# Side-chain substitutions in a minibinder against an alpha/beta hydrolase

The target is an alpha/beta hydrolase from Inconstantimicrobium porci, possibly a single domain of it.

Target sequence: MKENIAVIFPGIAYTCQERLLIECANKYKTIGYDVVNINFSSVEFDMNKTLQYNFNLTKDIILNQIKDIDFDKYEDVVFLSKSIGTSCAAWLEDYLNINVRQFFLTPIPLCLEYLKNTENVMAMVIGTKDKFIDFKEVESFCQRNNIKCLIFKDVGHSLKYKVDDGETEKLNERVVETVTRRYEV

Starting binder sequence: SAVEFLKSLTEEEIEELKDVAEKAGVDSDVFADLDPDDPDDVEFLFFLAHEYPEIAEYLQKVMERKQ

Folding the sequences together gives this model.
Amino acid sequence: MKENIAVIFPGIAYTCQERLLIECANKYKTIGYDVVNINFSSVEFDMNKTLQYNFNLTKDIILNQIKDIDFDKYEDVVFLSKSIGTSCAAWLEDYLNINVRQFFLTPIPLCLEYLKNTENVMAMVIGTKDKFIDFKEVESFCQRNNIKCLIFKDVGHSLKYKVDDGETEKLNERVVETVTRRYEV
Amino acid sequence: SAVEFLKSLTEEEIEELKDVAEKAGVDSDVFADLDPDDPDDVEFLFFLAHEYPEIAEYLQKVMERKQ
């Protein structure tokens, strides 16, 4: 039986240790996936540079952290990504010239610029109050490309309800279920 | 690091930032829920600094003041 792998790409400050990404990683492990958490702690992000500049700083860090992975050994390769990590995952798929199953949490406009293969995108998740991108643009992109789109009302880029932790747990459960499904069209 | 600095912003520094942002033309409602303990709000501050030189300049001054 071939193994399966999930590579998880964080944001600038939204690390793979955030609750939602931990819950996703734990579910992947439970269903038999190897899990690789990308770590940007060594990246010298610069407030005085462009988002493109800061994204470019992540490339060598990512390549170093995945250098020993032979993706051809795996039956299912998943890229799960959050925020700027969505741009990283989109770029990496094209750079390596591989096909993976992509799940984008709170995609940013830069992600859509790097995305070459919309057929590989299994789902996108966005809140209606996200400040980084108009959720209607994400919805329209998903409709045009036949991509599953989860839209959470009154939720921002953090994918949580600030005053209703029970609803955040329900949101997390729905996201975890979506990104850990092994079957696809 | 820039991320650790942004997480260290106090309520007073955030209120000062709101004033700087308003003078630069940024709608103060953008800052209504800003929480430096929320990683996504930290990323949003990164974005604002990129888009508004006045915000970047203020944040740089605060960072130098804390050292």

All structures and changes in binding described here are predicted, not measured.

1. A49K+Q60H replaces binder Ala49 and Gln60, which graze target Met47 and Asn48, respectively. The pair is predicted to be harmless but no help, so the starting design remains the parent sequence. Lys49 hydrogen-bonds to the backbone of target Asn48 and lies against target Lys49 and Thr50, while His60 also hydrogen-bonds to Asn48. Contacts shift elsewhere, and losses such as the salt bridge from binder Asp40 to target Lys82 may offset the gains.

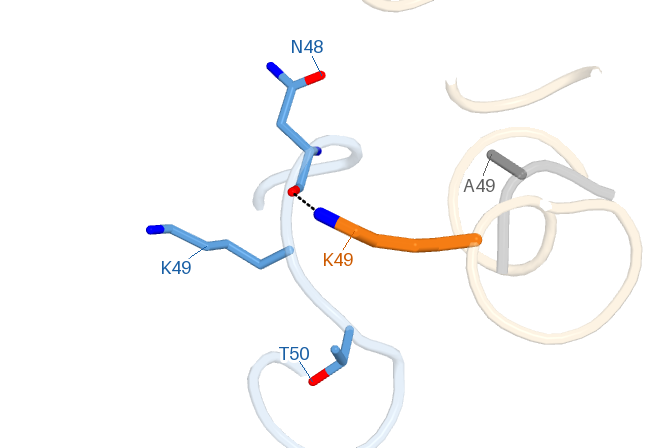
A49K beside target Asn48, Lys49 and Thr50, with the old binder laid onto the new pose (old side chain gray, new orange, target residues blue). These views use one predicted model apiece and draw its polar contacts as dashes; the text follows the consensus of the predictions, so the two can differ.

2. E43Q+F44Y alters binder Glu43, which hydrogen-bonds to target Ser83 and the backbone of Ile12 and Ala13, and binder Phe44, which rests on target Lys131 and Phe132. The variant is a poorer predicted binder and is dropped. It cannot be placed reliably on the target. A neutral amide may accept backbone hydrogen bonds less well than a carboxylate, although Tyr44 could also be responsible.

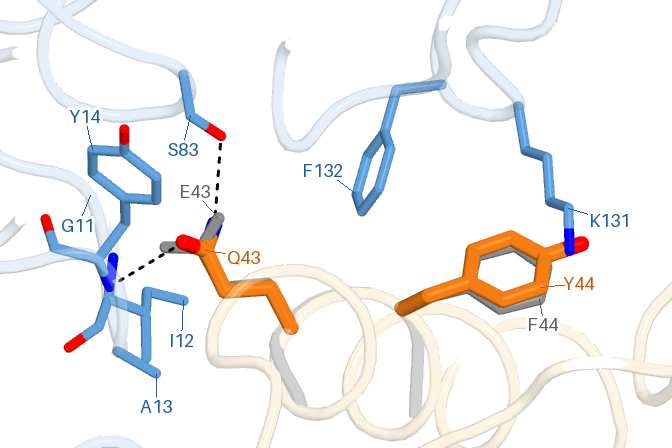
E43Q+F44Y with target Gly11 to Tyr14, Ser83, Lys131 and Phe132.

3. L6F+D40M changes binder Leu6, which touches target Met47, and binder Asp40, which sits against target Tyr14, His157 and Ser158 and forms a salt bridge with Lys82. These substitutions are expected to reduce affinity greatly, and the parent sequence stands. No dependable bound structure emerges, so crowding by the larger side chains is only a possible cause.

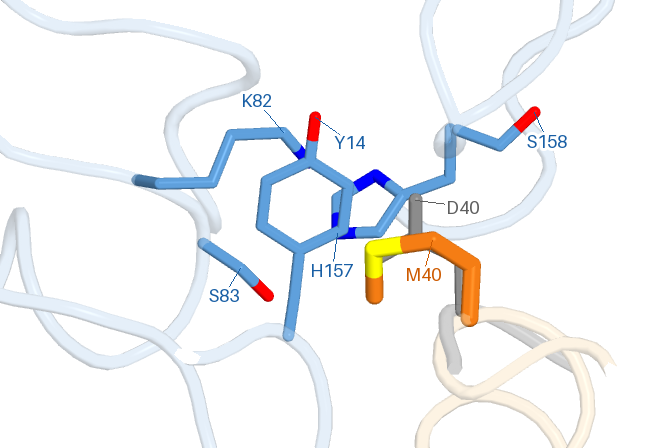
D40M among target Tyr14, Lys82, Ser83, His157 and Ser158.

4. In L6A+E43Q+F47H, the binder residues replaced are Leu6 at target Met47, Glu43 at the target's Gly11–Ala13 loop, and Phe47 at target Phe132. By the model, this design is far less likely to bind, and it is discarded. Its position on the target is uncertain. Trimming two hydrophobic contacts may compound the loss of the carboxylate.

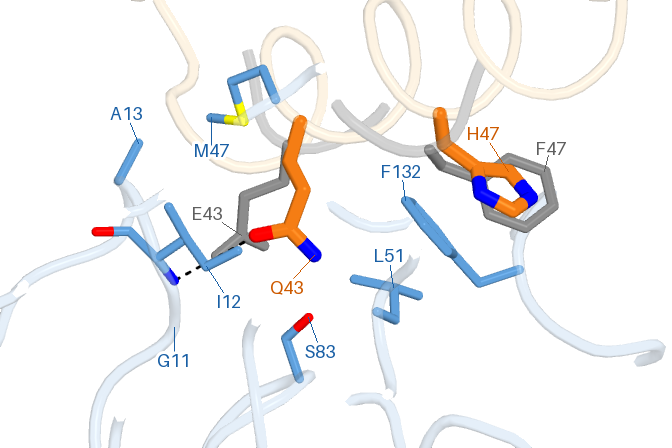
E43Q and F47H near target Ile12, Ala13, Leu51, Ser83 and Phe132.

5. P39F+E43I exchanges binder Pro39, which lies against target Ala13, Tyr14 and Glu18, along with the loop-binding Glu43. The combination is predicted to be very harmful and is not kept. Again the model settles on no clear complex. An isoleucine side chain cannot accept hydrogen bonds, which fits a need for an acid at binder position 43, though the bulk of Phe39 may contribute.

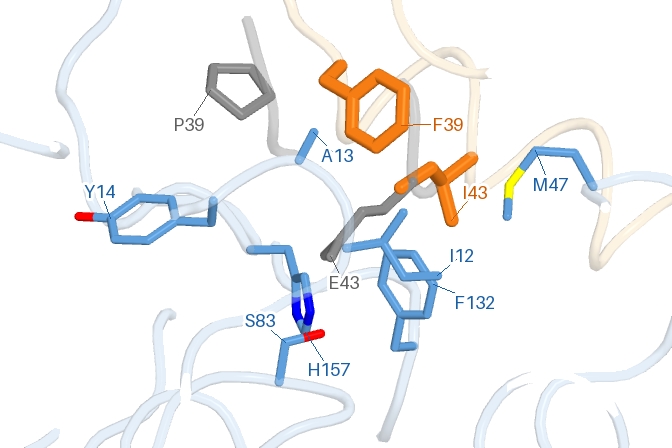
P39F+E43I with target Ile12, Ala13, Tyr14, Ser83 and His157.

6. D27E+H50T changes binder Asp27, a loop residue without lasting target contact, and binder His50, which leans on target Thr50 from helix 3. The result is a far better predicted binder and becomes the parent sequence. Glu27 likewise finds no steady partner, whereas binder Thr50 meets both Lys49 and Thr50 of the target. A compact, branched side chain may fit this loop better than an imidazole ring, but neither substitution is tested alone.

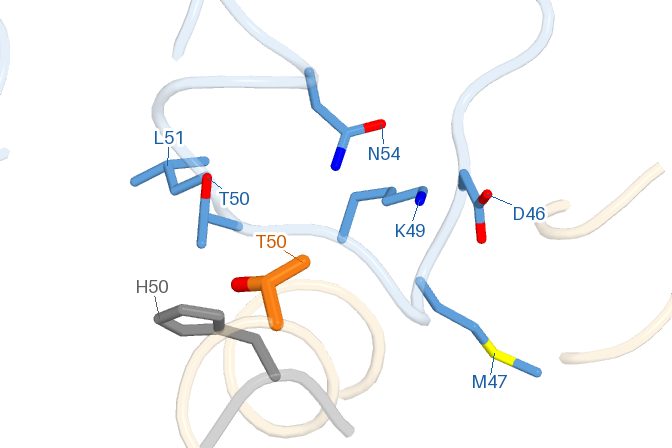
H50T facing target Met47, Lys49, Thr50 and Leu51.

7. L6M+D40N+F44D replaces binder Leu6, now only brushing target Met47, binder Asp40, paired with target Lys82, and binder Phe44, against target Lys131 and Phe132. The set is expected to hurt and is left behind. Met6 engages Met47, but Asn40 loses Lys82 and target His157, and Asp44 keeps only Phe132. Putting a charge in place of a ring beside that aromatic residue is one plausible cost.

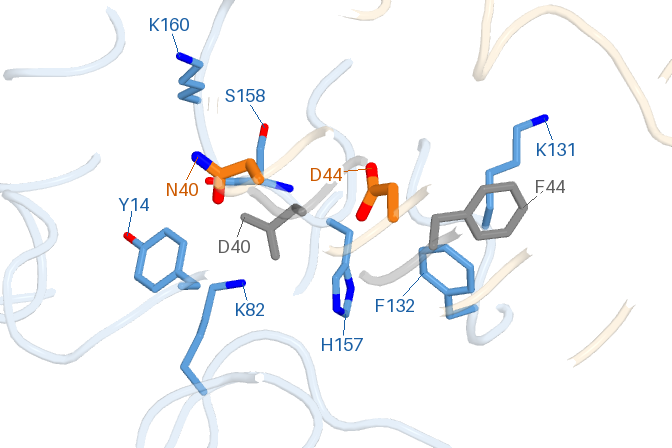
D40N and F44D with target Tyr14, Lys82, Lys131, Phe132 and Ser158.

8. D40A+E43D shortens two binder acids: Asp40, the partner of target Lys82, and Glu43, here hydrogen-bonded to target Ser83 and the backbone of Ile12, Ala13 and Tyr14. Together they are expected to enhance affinity, and both enter the parent sequence. Asp43 keeps the backbone bonds without reaching Ser83, while Ala40 gives up the salt bridge but stays against target His157 and Ser158. This suggests that a carboxylate at the loop backbone matters more than either lost bond. Removing a neighbouring negative charge may also help.

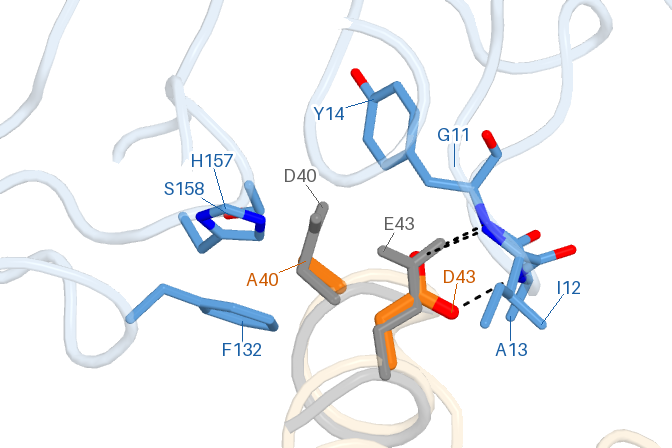
D40A+E43D beside target Gly11 to Tyr14, His157 and Ser158.

9. A40V+T50S+L59I modifies binder Ala40, at target His157 and Ser158, binder Thr50, along target Lys49 to Leu51, and binder Leu59, at target Met47. The variant is a much poorer predicted binder and is rejected. Val40 adds target Tyr14 and Ile59 retains Met47, but Ser50 touches only target Thr50. The missing threonine methyl may matter, as may two new beta-branched residues, which helices generally tolerate poorly.

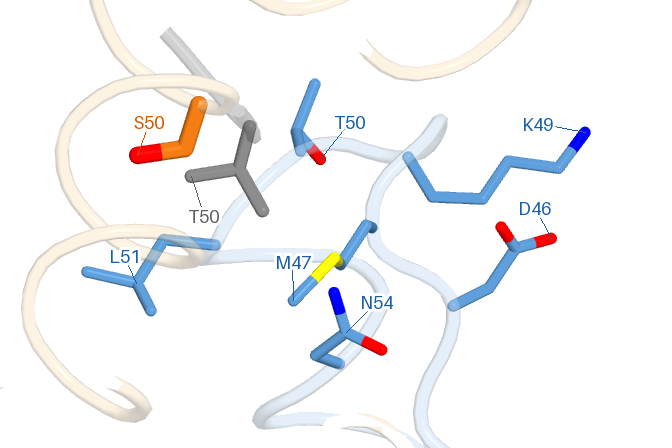
T50S next to target Lys49, Thr50, Leu51 and Asn54.

10. E51H+Q60E involves binder Glu51, marginally in contact with target Leu51, and binder Gln60, hydrogen-bonded to target Asn48. It is expected neither to help nor to hurt, leaving the parent sequence unchanged. His51 settles against Leu51, and Glu60 preserves the bond to Asn48, which seems to accept several polar partners.

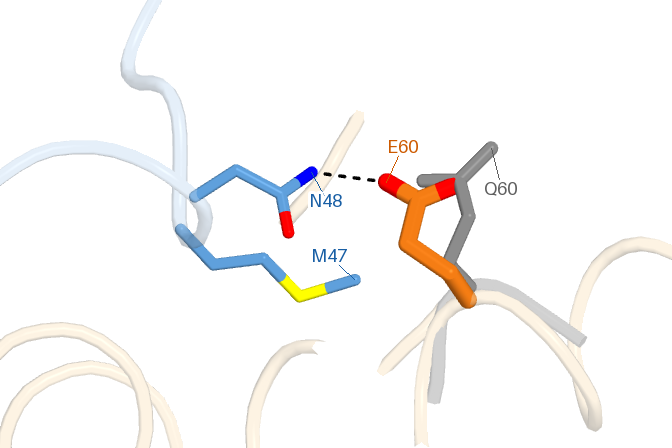
Q60E with target Met47 and Asn48.

11. A2V+A32E+D38E enlarges three binder residues: Ala2, which skims target Phe45, Ala32, whose backbone bonds to target Lys131, and Asp38, just within reach of target Ser158 and Lys160. The substitutions are predicted to be helpful and are carried forward. Val2 contacts target Phe45 and Met47, and Glu32 keeps the backbone bond. Glu38 lies against Ser158 and forms a salt bridge with Lys160. The added hydrophobic and ionic contacts may outweigh its closeness to the like-charged target Glu18.

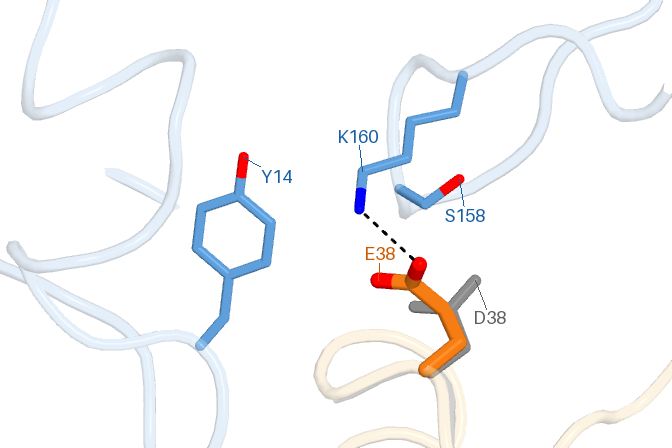
D38E near target Tyr14, Ser158 and Lys160.

12. P39Y+L59I replaces binder Pro39, seated on target Ala13, Tyr14 and Glu18, and binder Leu59, on target Met47. By the model, binding becomes far less likely, so the parent sequence is retained. Tyr39 loses Tyr14. Ile59 still meets Met47, but binder Phe5 no longer does, and binder Gln60 loses its bond to target Asn48. Either substitution could disturb how the helices sit.

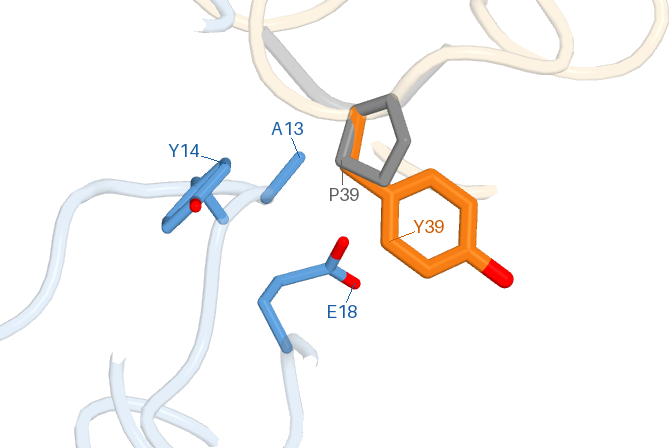
P39Y against target Ala13, Tyr14 and Glu18.

13. F46H+A56R+L59F changes binder Phe46, surrounded by target Ile12, Phe45, Asp46, Met47 and Asn54, together with binder Ala56, at the fringe of target Met47 and Asn48, and binder Leu59, on Met47. This is expected to reduce affinity and is not adopted. Arg56 reaches Asn48 and Phe59 keeps Met47, but His46 loses target Phe45 and Asp46. A smaller, polar ring probably suits this largely hydrophobic patch less well.

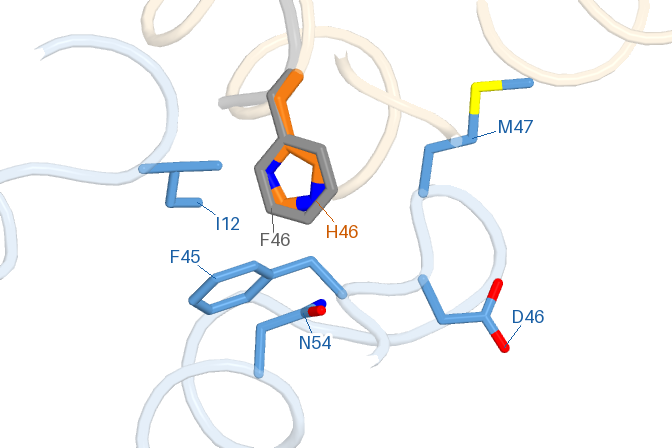
F46H amid target Ile12, Phe45, Asp46, Met47 and Asn54.

14. E32D+E51A shortens binder Glu32, bonded through its backbone to target Lys131, and binder Glu51, which scarcely meets target Leu51. The pair is predicted to be harmless, without benefit, and the parent sequence stays. Asp32 keeps the bond, as expected of a main-chain interaction, and Ala51 has no persistent contact. Neither side chain appears to contribute much.

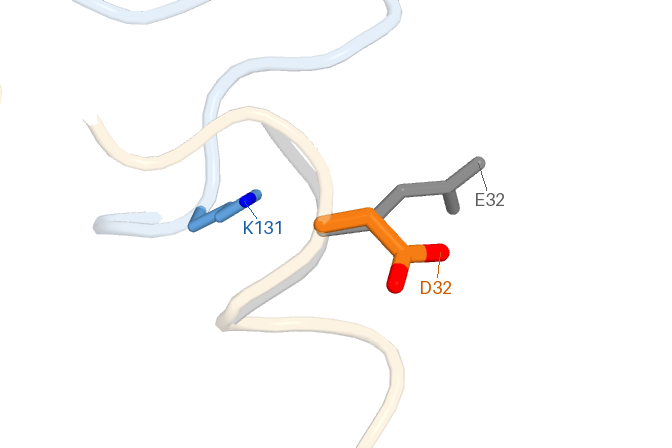
E32D beside target Lys131.

15. V3W+F46S replaces binder Val3, which touches target Ala13, and binder Phe46, in the patch around target Ile12, Phe45 and Met47. The change is expected to hurt badly and is set aside. Ser46 retains only Phe45, while Trp3 meets Ile12 and Phe45. The tryptophan apparently cannot make up for the missing phenyl ring, and may itself be disruptive.

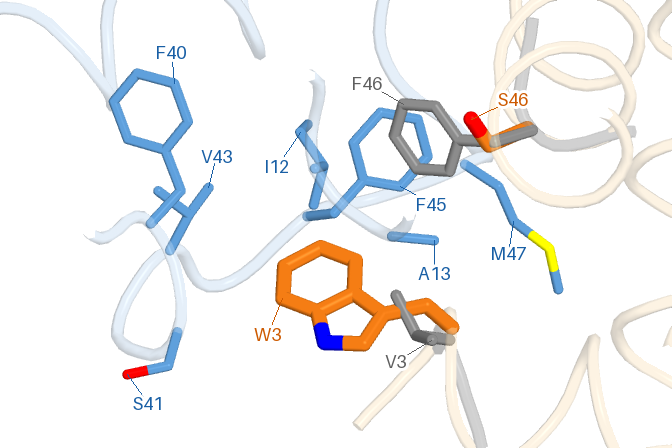
V3W+F46S with target Ile12, Ala13, Phe45 and Met47.

The best design overall carries A2V+D27E+A32E+D38E+D40A+E43D+H50T. It is a far better predicted binder than the starting design, and its interface is modelled with confidence.

Final binder sequence: SVVEFLKSLTEEEIEELKDVAEKAGVESDVFEDLDPDEPADVDFLFFLATEYPEIAEYLQKVMERKQ

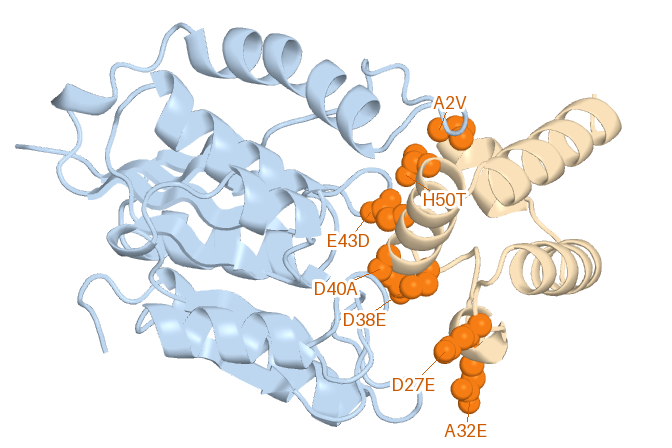
The whole final complex, with the target pale blue, the binder pale orange and the side chains that differ from the start as orange spheres.

The predictions favor an interface carried by binder helix 3, although every trial combines substitutions and individual roles remain inferences. Binder position 43 calls for a carboxylate facing the backbone of target Ile12 to Tyr14, best supplied here by Asp43 alongside a small Ala40. Position 46 suits a phenyl ring among target Ile12, Phe45 and Met47, and position 50 a threonine against target Lys49 to Leu51. Binder Pro39 is worth keeping at target Tyr14, as are binder Phe44 and Phe47 at target Phe132.

Around this core, the models favor hydrophobic binder residues such as Val2, Phe5 and Leu59 at target Met47, and an acid at binder position 38 long enough to reach target Lys160. Binder positions 32, 49, 51 and 60 tolerate the alternatives tried. The predictions argue against neutralizing position 43, placing bulky residues at 39 or 40, making the interface phenylalanines polar, or exchanging Leu59 for isoleucine or phenylalanine.